The target was a PqqD family protein from Thomasclavelia, or possibly one domain of it. Its site comprised an exposed strand, the neighboring loops and a helical surface mixing hydrophobic and charged side chains. The binder was a nanobody. All structures and binding outcomes described here were computed rather than measured.

Target sequence: MKIKPGFIIRKLADNYVVVPVNNQNEFQGMIQLNQTGAFIWQQLEAGKNEDEILSLMLEKYEISLEKAKEDITLFIEKLRKDNLIDE

Starting nanobody: QVQLVESGGGLVQAGGSLRLSCAASGFTISGDDAHWYRQAPGKEREWVAAIDGDGDDTHYADSVKGRFTISRDNAKNTVYLQMNSLKPEDTAVYYCNVERSSTTSVSIGYWGQGTQVTVSA

Computed backbone of the complex, before any changes:
Amino acid sequence: MKIKPGFIIRKLADNYVVVPVNNQNEFQGMIQLNQTGAFIWQQLEAGKNEDEILSLMLEKYEISLEKAKEDITLFIEKLRKDNLIDE
Amino acid sequence: QVQLVESGGGLVQAGGSLRLSCAASGFTISGDDAHWYRQAPGKEREWVAAIDGDGDDTHYADSVKGRFTISRDNAKNTVYLQMNSLKPEDTAVYYCNVERSSTTSVSIGYWGQGTQVTVSA
């Protein structure tokens, strides 16, 4: 699974902003993510699966396995429901 | 197909009224907290109003209390800002924000591109 093409992510102050950058008109507006959300987003852009993202989160953050799995699962499900994921 | 689009802005004389709309499509805003922010030229973006996901709780910045009313119509997938007794100081681009938060550790919010409100003296 992968984030749909046509987005660019930029860090602004304490947050990240994702904006559409092509003519597809699949999204009008901006997506704001915190640091953890942006990390997951960037792994999805790279085509990582949930298990790979989990391993990377556990290396990067001092977070429990259960909390990391929950964060990843709920975030991805929200993106899927909003049609931001290519399966 | 995901869109969050503000409308209803324009030029109005001081003392007048405008109603802003923030229409969502491609996702459902019911259950999500929504906000209006505004940004005047050369200033930081300022929070204006908030409404909770079911519409029961509203909150306002002191500068707009008694003049502005935030509301929502979840059947129309839309949030509104009724602006009365407008002042030149209310001149700004108004942005709609919907909190799509997943957990306490991960946050995701959607923002519209904004609608211009200009209040002439």

Residues were numbered sequentially along each chain, not by an antibody scheme. In the starting model, the nanobody's CDR3 loop and the framework just after it ran alongside the target strand, with binder S107, G109 and W111 pairing backbone to backbone with target N34, Q32 and M30. The intervening binder side chains, V106, L108's predecessor aside, faced the target too: V106 and I108 met target F75, and Y110 met target I31 and D82. Each mutant was compared with the baseline, meaning the best design up to that point.

G109Q, in CDR3, was strongly disfavored by the calculation. The glycine had formed a backbone hydrogen bond with target Q32, whereas the mutant could not be placed reliably on the target. Glycine has no side chain and adopts backbone angles that other residues find costly, so glutamine may have crowded or distorted the strand pairing.

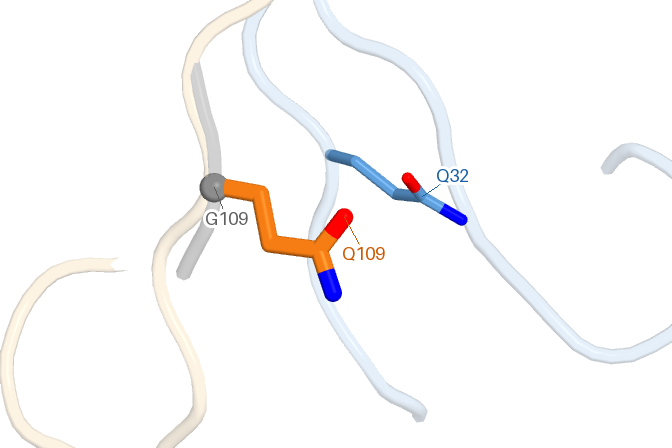
G109Q is overlaid on the baseline pose beside target Q32, with the old residue in gray, the new one in orange and the target in blue. Only one of the repeated predictions is pictured each time, with dashes for its possible hydrogen bonds; the discussion ignores those that don't recur across predictions.

With Y110F, one position along, the modelled interface deteriorated sharply. The tyrosine had rested against target F27, I31 and D82 while hydrogen bonding to D82, and with phenylalanine no trustworthy binding arrangement emerged. The two residues differ only by a hydroxyl, which suggested that its bond to the aspartate helped anchor the loop.

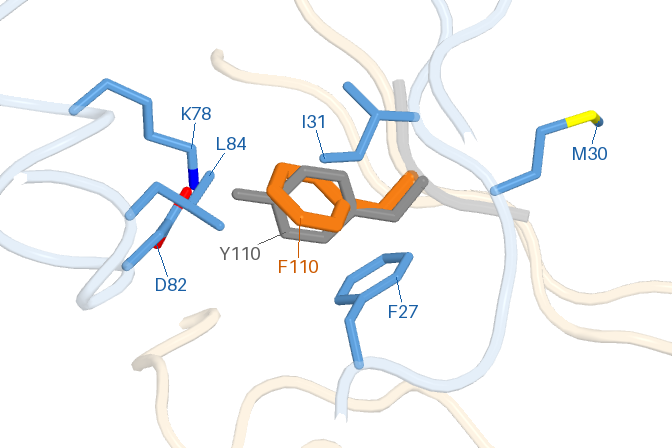
Y110F is shown among target F27, M30, I31, K78, D82 and L84.

Y110R was predicted to be very harmful. Its position on the target was uncertain, leaving no new contacts to interpret. Arginine could in principle pair with target D82, but a flexible, charged chain was probably a poor substitute for a ring lying against target F27 and I31.

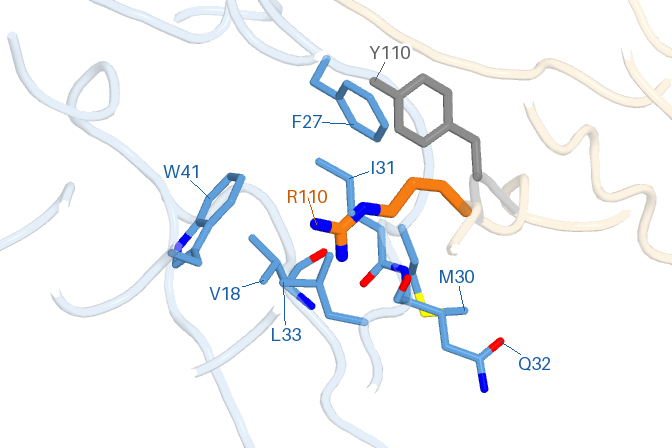
Y110R is overlaid on the baseline pose near target F27, M30, I31, Q32 and L33.

F27R + I108L, changing CDR1 and CDR3 together, was heavily disfavored. Binder F27 had only grazed target D82, while arginine formed a salt bridge with it. Leucine kept the isoleucine's contacts with target L33 and F75 and exchanged I31 for K78. Meanwhile, binder V2 lost its backbone bonds to target E26 and Q28 and its contact with target F27. An added salt bridge thus did not guarantee a gain, although this pair alone could not show which mutation was responsible.

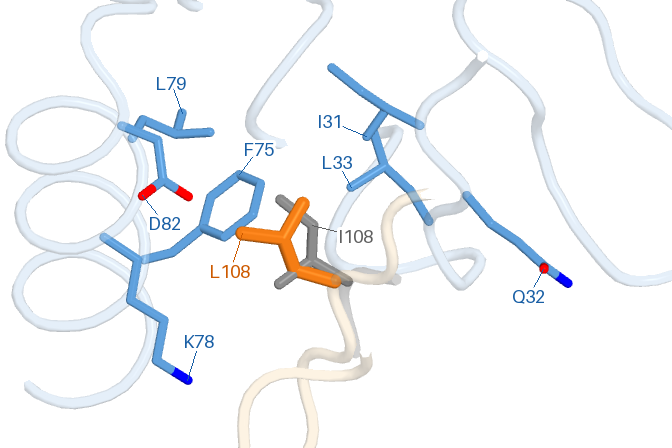
I108L, from F27R + I108L, is shown with target I31, L33, F75, K78 and D82.

The CDR1 mutation F27Y made the modelled interface deteriorate. Tyrosine lay more fully against target D82 than phenylalanine had, but binder R100 lost its salt bridge to that aspartate, and binder L4 lost its backbone bond to target Q28. The larger ring may have disturbed the group of binder residues already sharing D82.

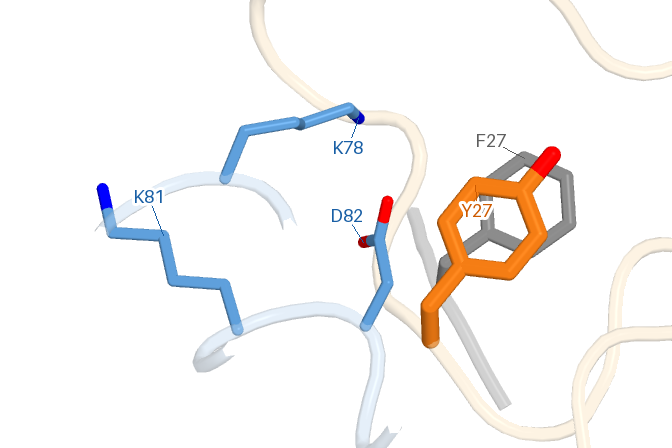
Binder mutation F27Y is shown beside target K78, K81 and D82.

I108L on its own was favored by the calculation and became the baseline. Leucine retained target L33 and F75, gave up I31 and reached K78 and L79, while binder S107 gained a hydrogen bond to the backbone of target N34. Leucine is the same size as isoleucine but branches farther from the backbone, a shape that apparently suited the space between strand and helix. This also pointed to F27R, alone or in combination with leucine, as the liability in the earlier pair.

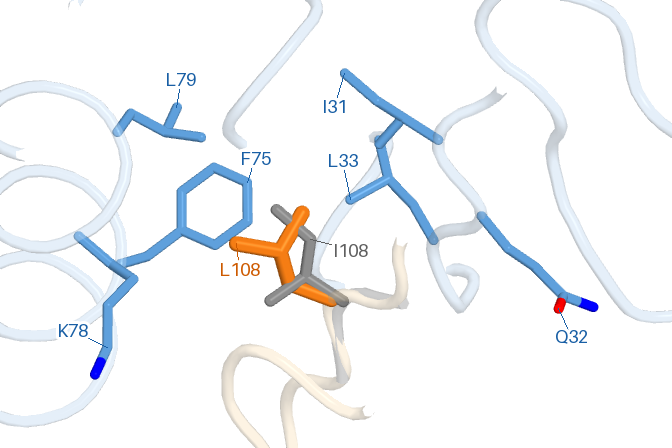
I108L is shown among target I31, Q32, L33, F75, K78 and L79.

R100P + V106A, both in CDR3, was predicted to do substantial harm. R100 had lain against target K78, despite their like charges, and formed a salt bridge with D82; proline made no lasting contact. Alanine still touched target T36 and F75 but no longer reached D71, and binder T103 lost its hydrogen bond to D71. Either the missing charge pair or the reduced packing could have outweighed the contacts gained nearby.

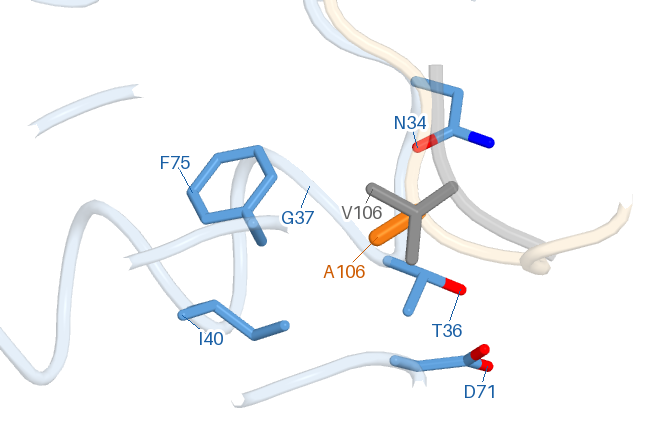
V106A is shown with target N34, T36, G37, I40, D71 and F75.

For L108V + G109P, the calculation was strongly unfavorable. Leucine's packing against target L33 and the helix, and glycine's bond to target Q32, gave way to a complex too uncertain to read. Proline lacks the backbone NH used in strand pairing, and valine has less reach than leucine, so both were plausible causes.

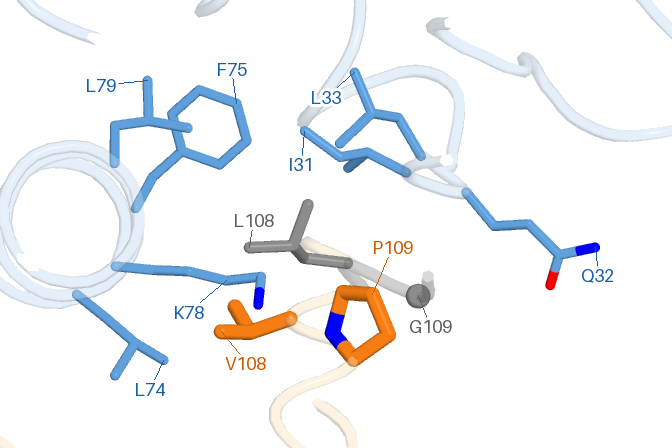
L108V + G109P is shown near target I31, Q32, L33, F75, K78 and L79.

V106I + Y110F led to a large deterioration of the modelled interface. Isoleucine touched the same target residues as valine, T36, D71 and F75. Phenylalanine stayed against target I31 and D82 but lost both the hydrogen bond and the contact with target F27. Binder T103 and T104 also lost their bonds to target D71 and K67. The result agreed with Y110F alone, leaving the isoleucine's own effect unresolved.

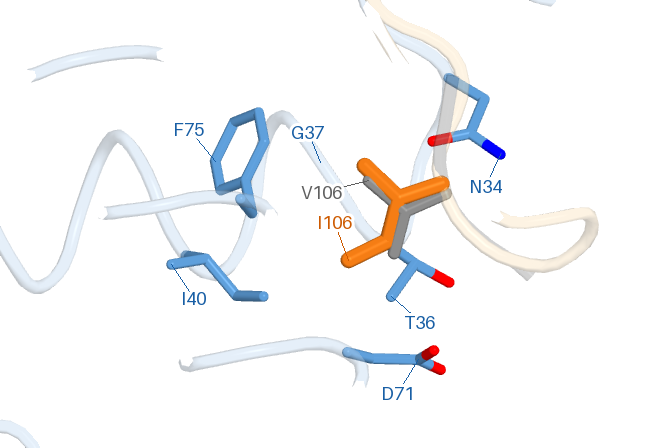
V106I is shown with target N34, T36, G37, I40, D71 and F75.

With S102P, earlier in CDR3, the modelled interface improved, and the mutation joined I108L in the baseline. Serine had made no consistent contact, whereas proline settled against target L74 and F75. Its nonpolar ring probably suited this hydrophobic patch on the helix and may also have steadied the loop. Binder S105 gained a hydrogen bond to target K67. Binder V2 and L4 lost their backbone pairing with the target loop around Q28, suggesting that those bonds were dispensable here.

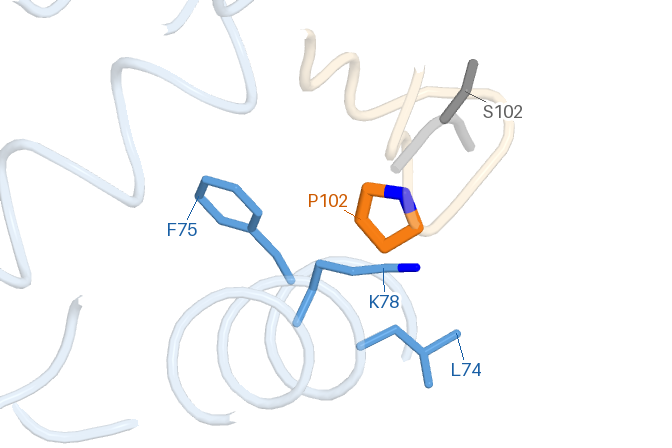
S102P is shown beside target L74, F75 and K78, with the earlier binder overlaid on the mutant's pose.

T103R + G109A was disfavored. Threonine had nestled against target E70, D71 and L74 and hydrogen bonded to D71. Arginine, despite those acidic neighbors, merely brushed target K67, and binder P102 lost touch with target F75. Alanine preserved the backbone bond to target Q32. The visible losses therefore centered on position 103, though a cost from alanine could not be excluded.

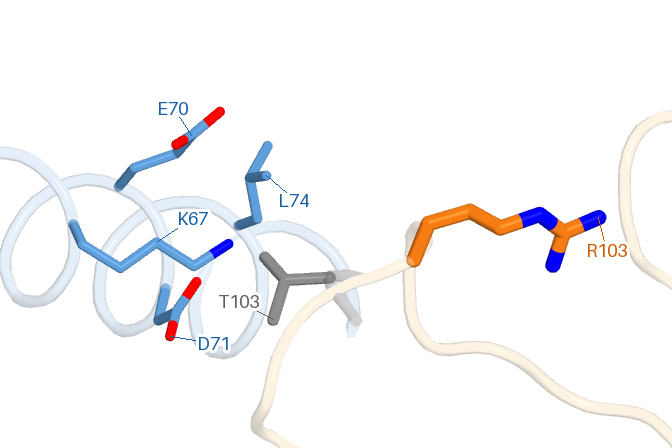
T103R is shown with target K67, E70, D71 and L74.

Y110K was predicted to be severely harmful. Tyrosine had contacted target I31 and hydrogen bonded to D82, but the lysine mutant found no dependable placement. As with arginine, a charge complementary to the aspartate seemed unable to replace a ring carrying a well-positioned hydroxyl.

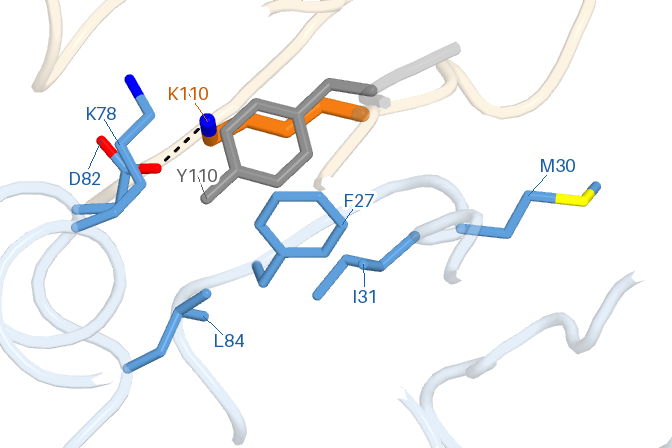
Y110K is shown among target F27, M30, I31, K78, D82 and L84.

F27Q + S107R was predicted to be helpful, and both mutations were carried into the baseline. Binder F27 had by now been resting on target D82; glutamine instead hydrogen bonded to the backbone of target K81. Arginine kept serine's backbone bonds and packing with target N34. Elsewhere, binder Y110 regained target F27, while binder L108 lost target F75. Unlike arginine or tyrosine at position 27, glutamine may have offered a polar contact without crowding D82, but neither mutation was tested alone, so neither could take the credit.

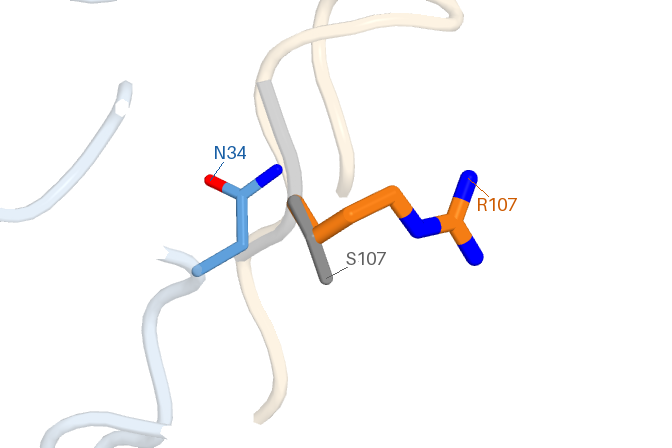
S107R is shown next to target N34.

Y110E was strongly disfavored by the calculation. No reliable complex remained to compare with tyrosine's contacts at target F27, I31 and D82. Glutamate removed the ring and would have put a negative charge beside the aspartate, probably adding repulsion to the loss of packing.

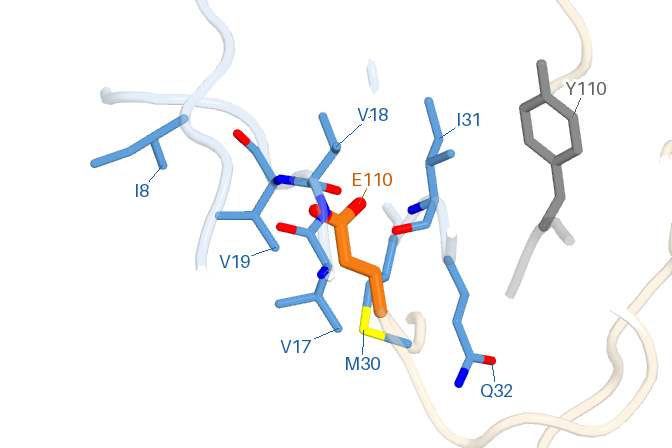
Y110E is overlaid on the baseline pose with target I8, V17, V18, V19, M30, I31 and Q32.

With P102E, the modelled interface deteriorated greatly. Proline had covered target L74, F75 and K78, whereas glutamate touched only K78, forming a salt bridge. Binder T103 also lost its hydrogen bond to target D71. Surface salt bridges compete with water, and this one apparently could not repay the loss of proline's hydrophobic contact and rigidity.

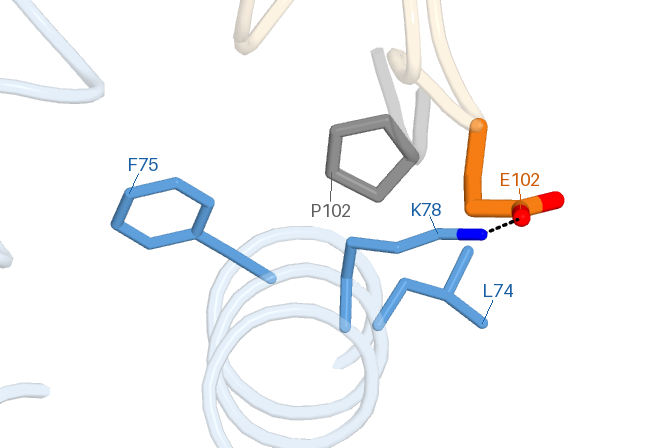
P102E is shown beside target L74, F75 and K78.

R100I + V106S was heavily disfavored. Isoleucine lay against target K78 and removed the meeting of like charges, but it also removed the salt bridge to D82. Serine kept only target F75 from valine's partners, losing T36 and D71. Binder P102 came away from target L74 and F75, and binder Q27 lost its bond to K81. Positions 100 and 106 had again changed together, so their effects could not be separated.

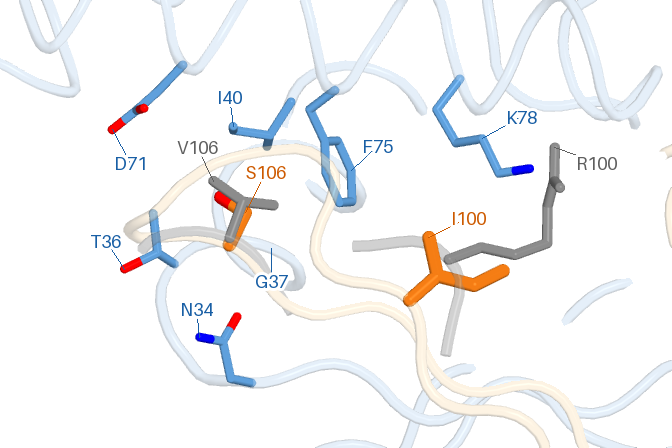
R100I + V106S is shown with target N34, T36, I40, D71, F75 and K78.

S101G, in CDR3, was predicted to be harmful. Neither serine nor glycine made persistent contact with the target, and the only gain was binder Q27 touching target D82, so the contacts did not explain the result. Glycine may simply have made the loop too flexible.

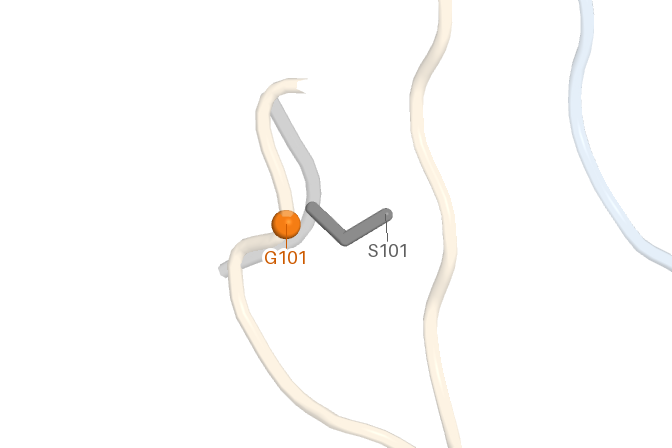
S101G is shown with no target residue close enough to be drawn.

The best design overall carried F27Q + S102P + S107R + I108L. The calculation favored it by a wide margin over the starting nanobody, and its interface was predicted with confidence.

Final nanobody: QVQLVESGGGLVQAGGSLRLSCAASGQTISGDDAHWYRQAPGKEREWVAAIDGDGDDTHYADSVKGRFTISRDNAKNTVYLQMNSLKPEDTAVYYCNVERSPTTSVRLGYWGQGTQVTVSA

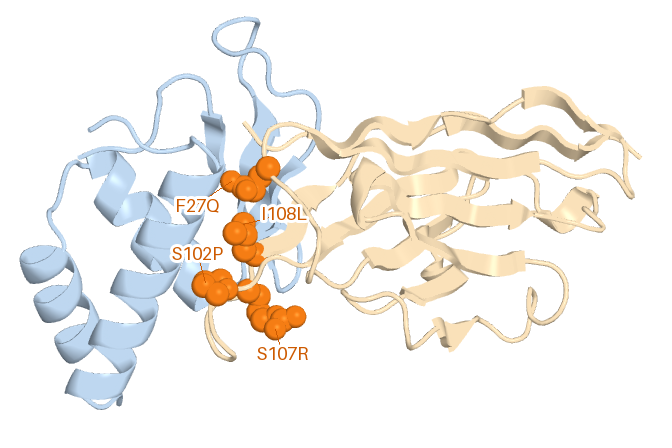
The whole final complex is shown with the target in pale blue, the binder in pale orange and the side chains that differ from the start as orange spheres.

For this target, the predictions favored a binder that paired its backbone with the exposed strand, through positions 107, 109 and 111, while laying nonpolar side chains against the adjoining surface. Position 107 kept its pairing as either serine or arginine, but every mutant lacking G109 fared worse. The clearest preference was for tyrosine at 110, with its ring on target F27 and I31 and its hydroxyl bonded to D82. Single mutations also supported leucine at 108, against target L33, and proline at 102, against target L74 and F75.

Evidence from paired mutations was less decisive, but it favored keeping R100 for its salt bridge to target D82, T103 for its hydrogen bond to target D71, and V106 for its packing against target T36 and F75. Glutamine at binder position 27, reaching the backbone of target K81, was favored alongside R107. The predictions argued against replacing Y110 with phenylalanine or a charged residue, putting bulk or proline at 109, placing arginine or tyrosine at 27, introducing glycine at 101, or trading the hydrophobic contact at 102 for a salt bridge.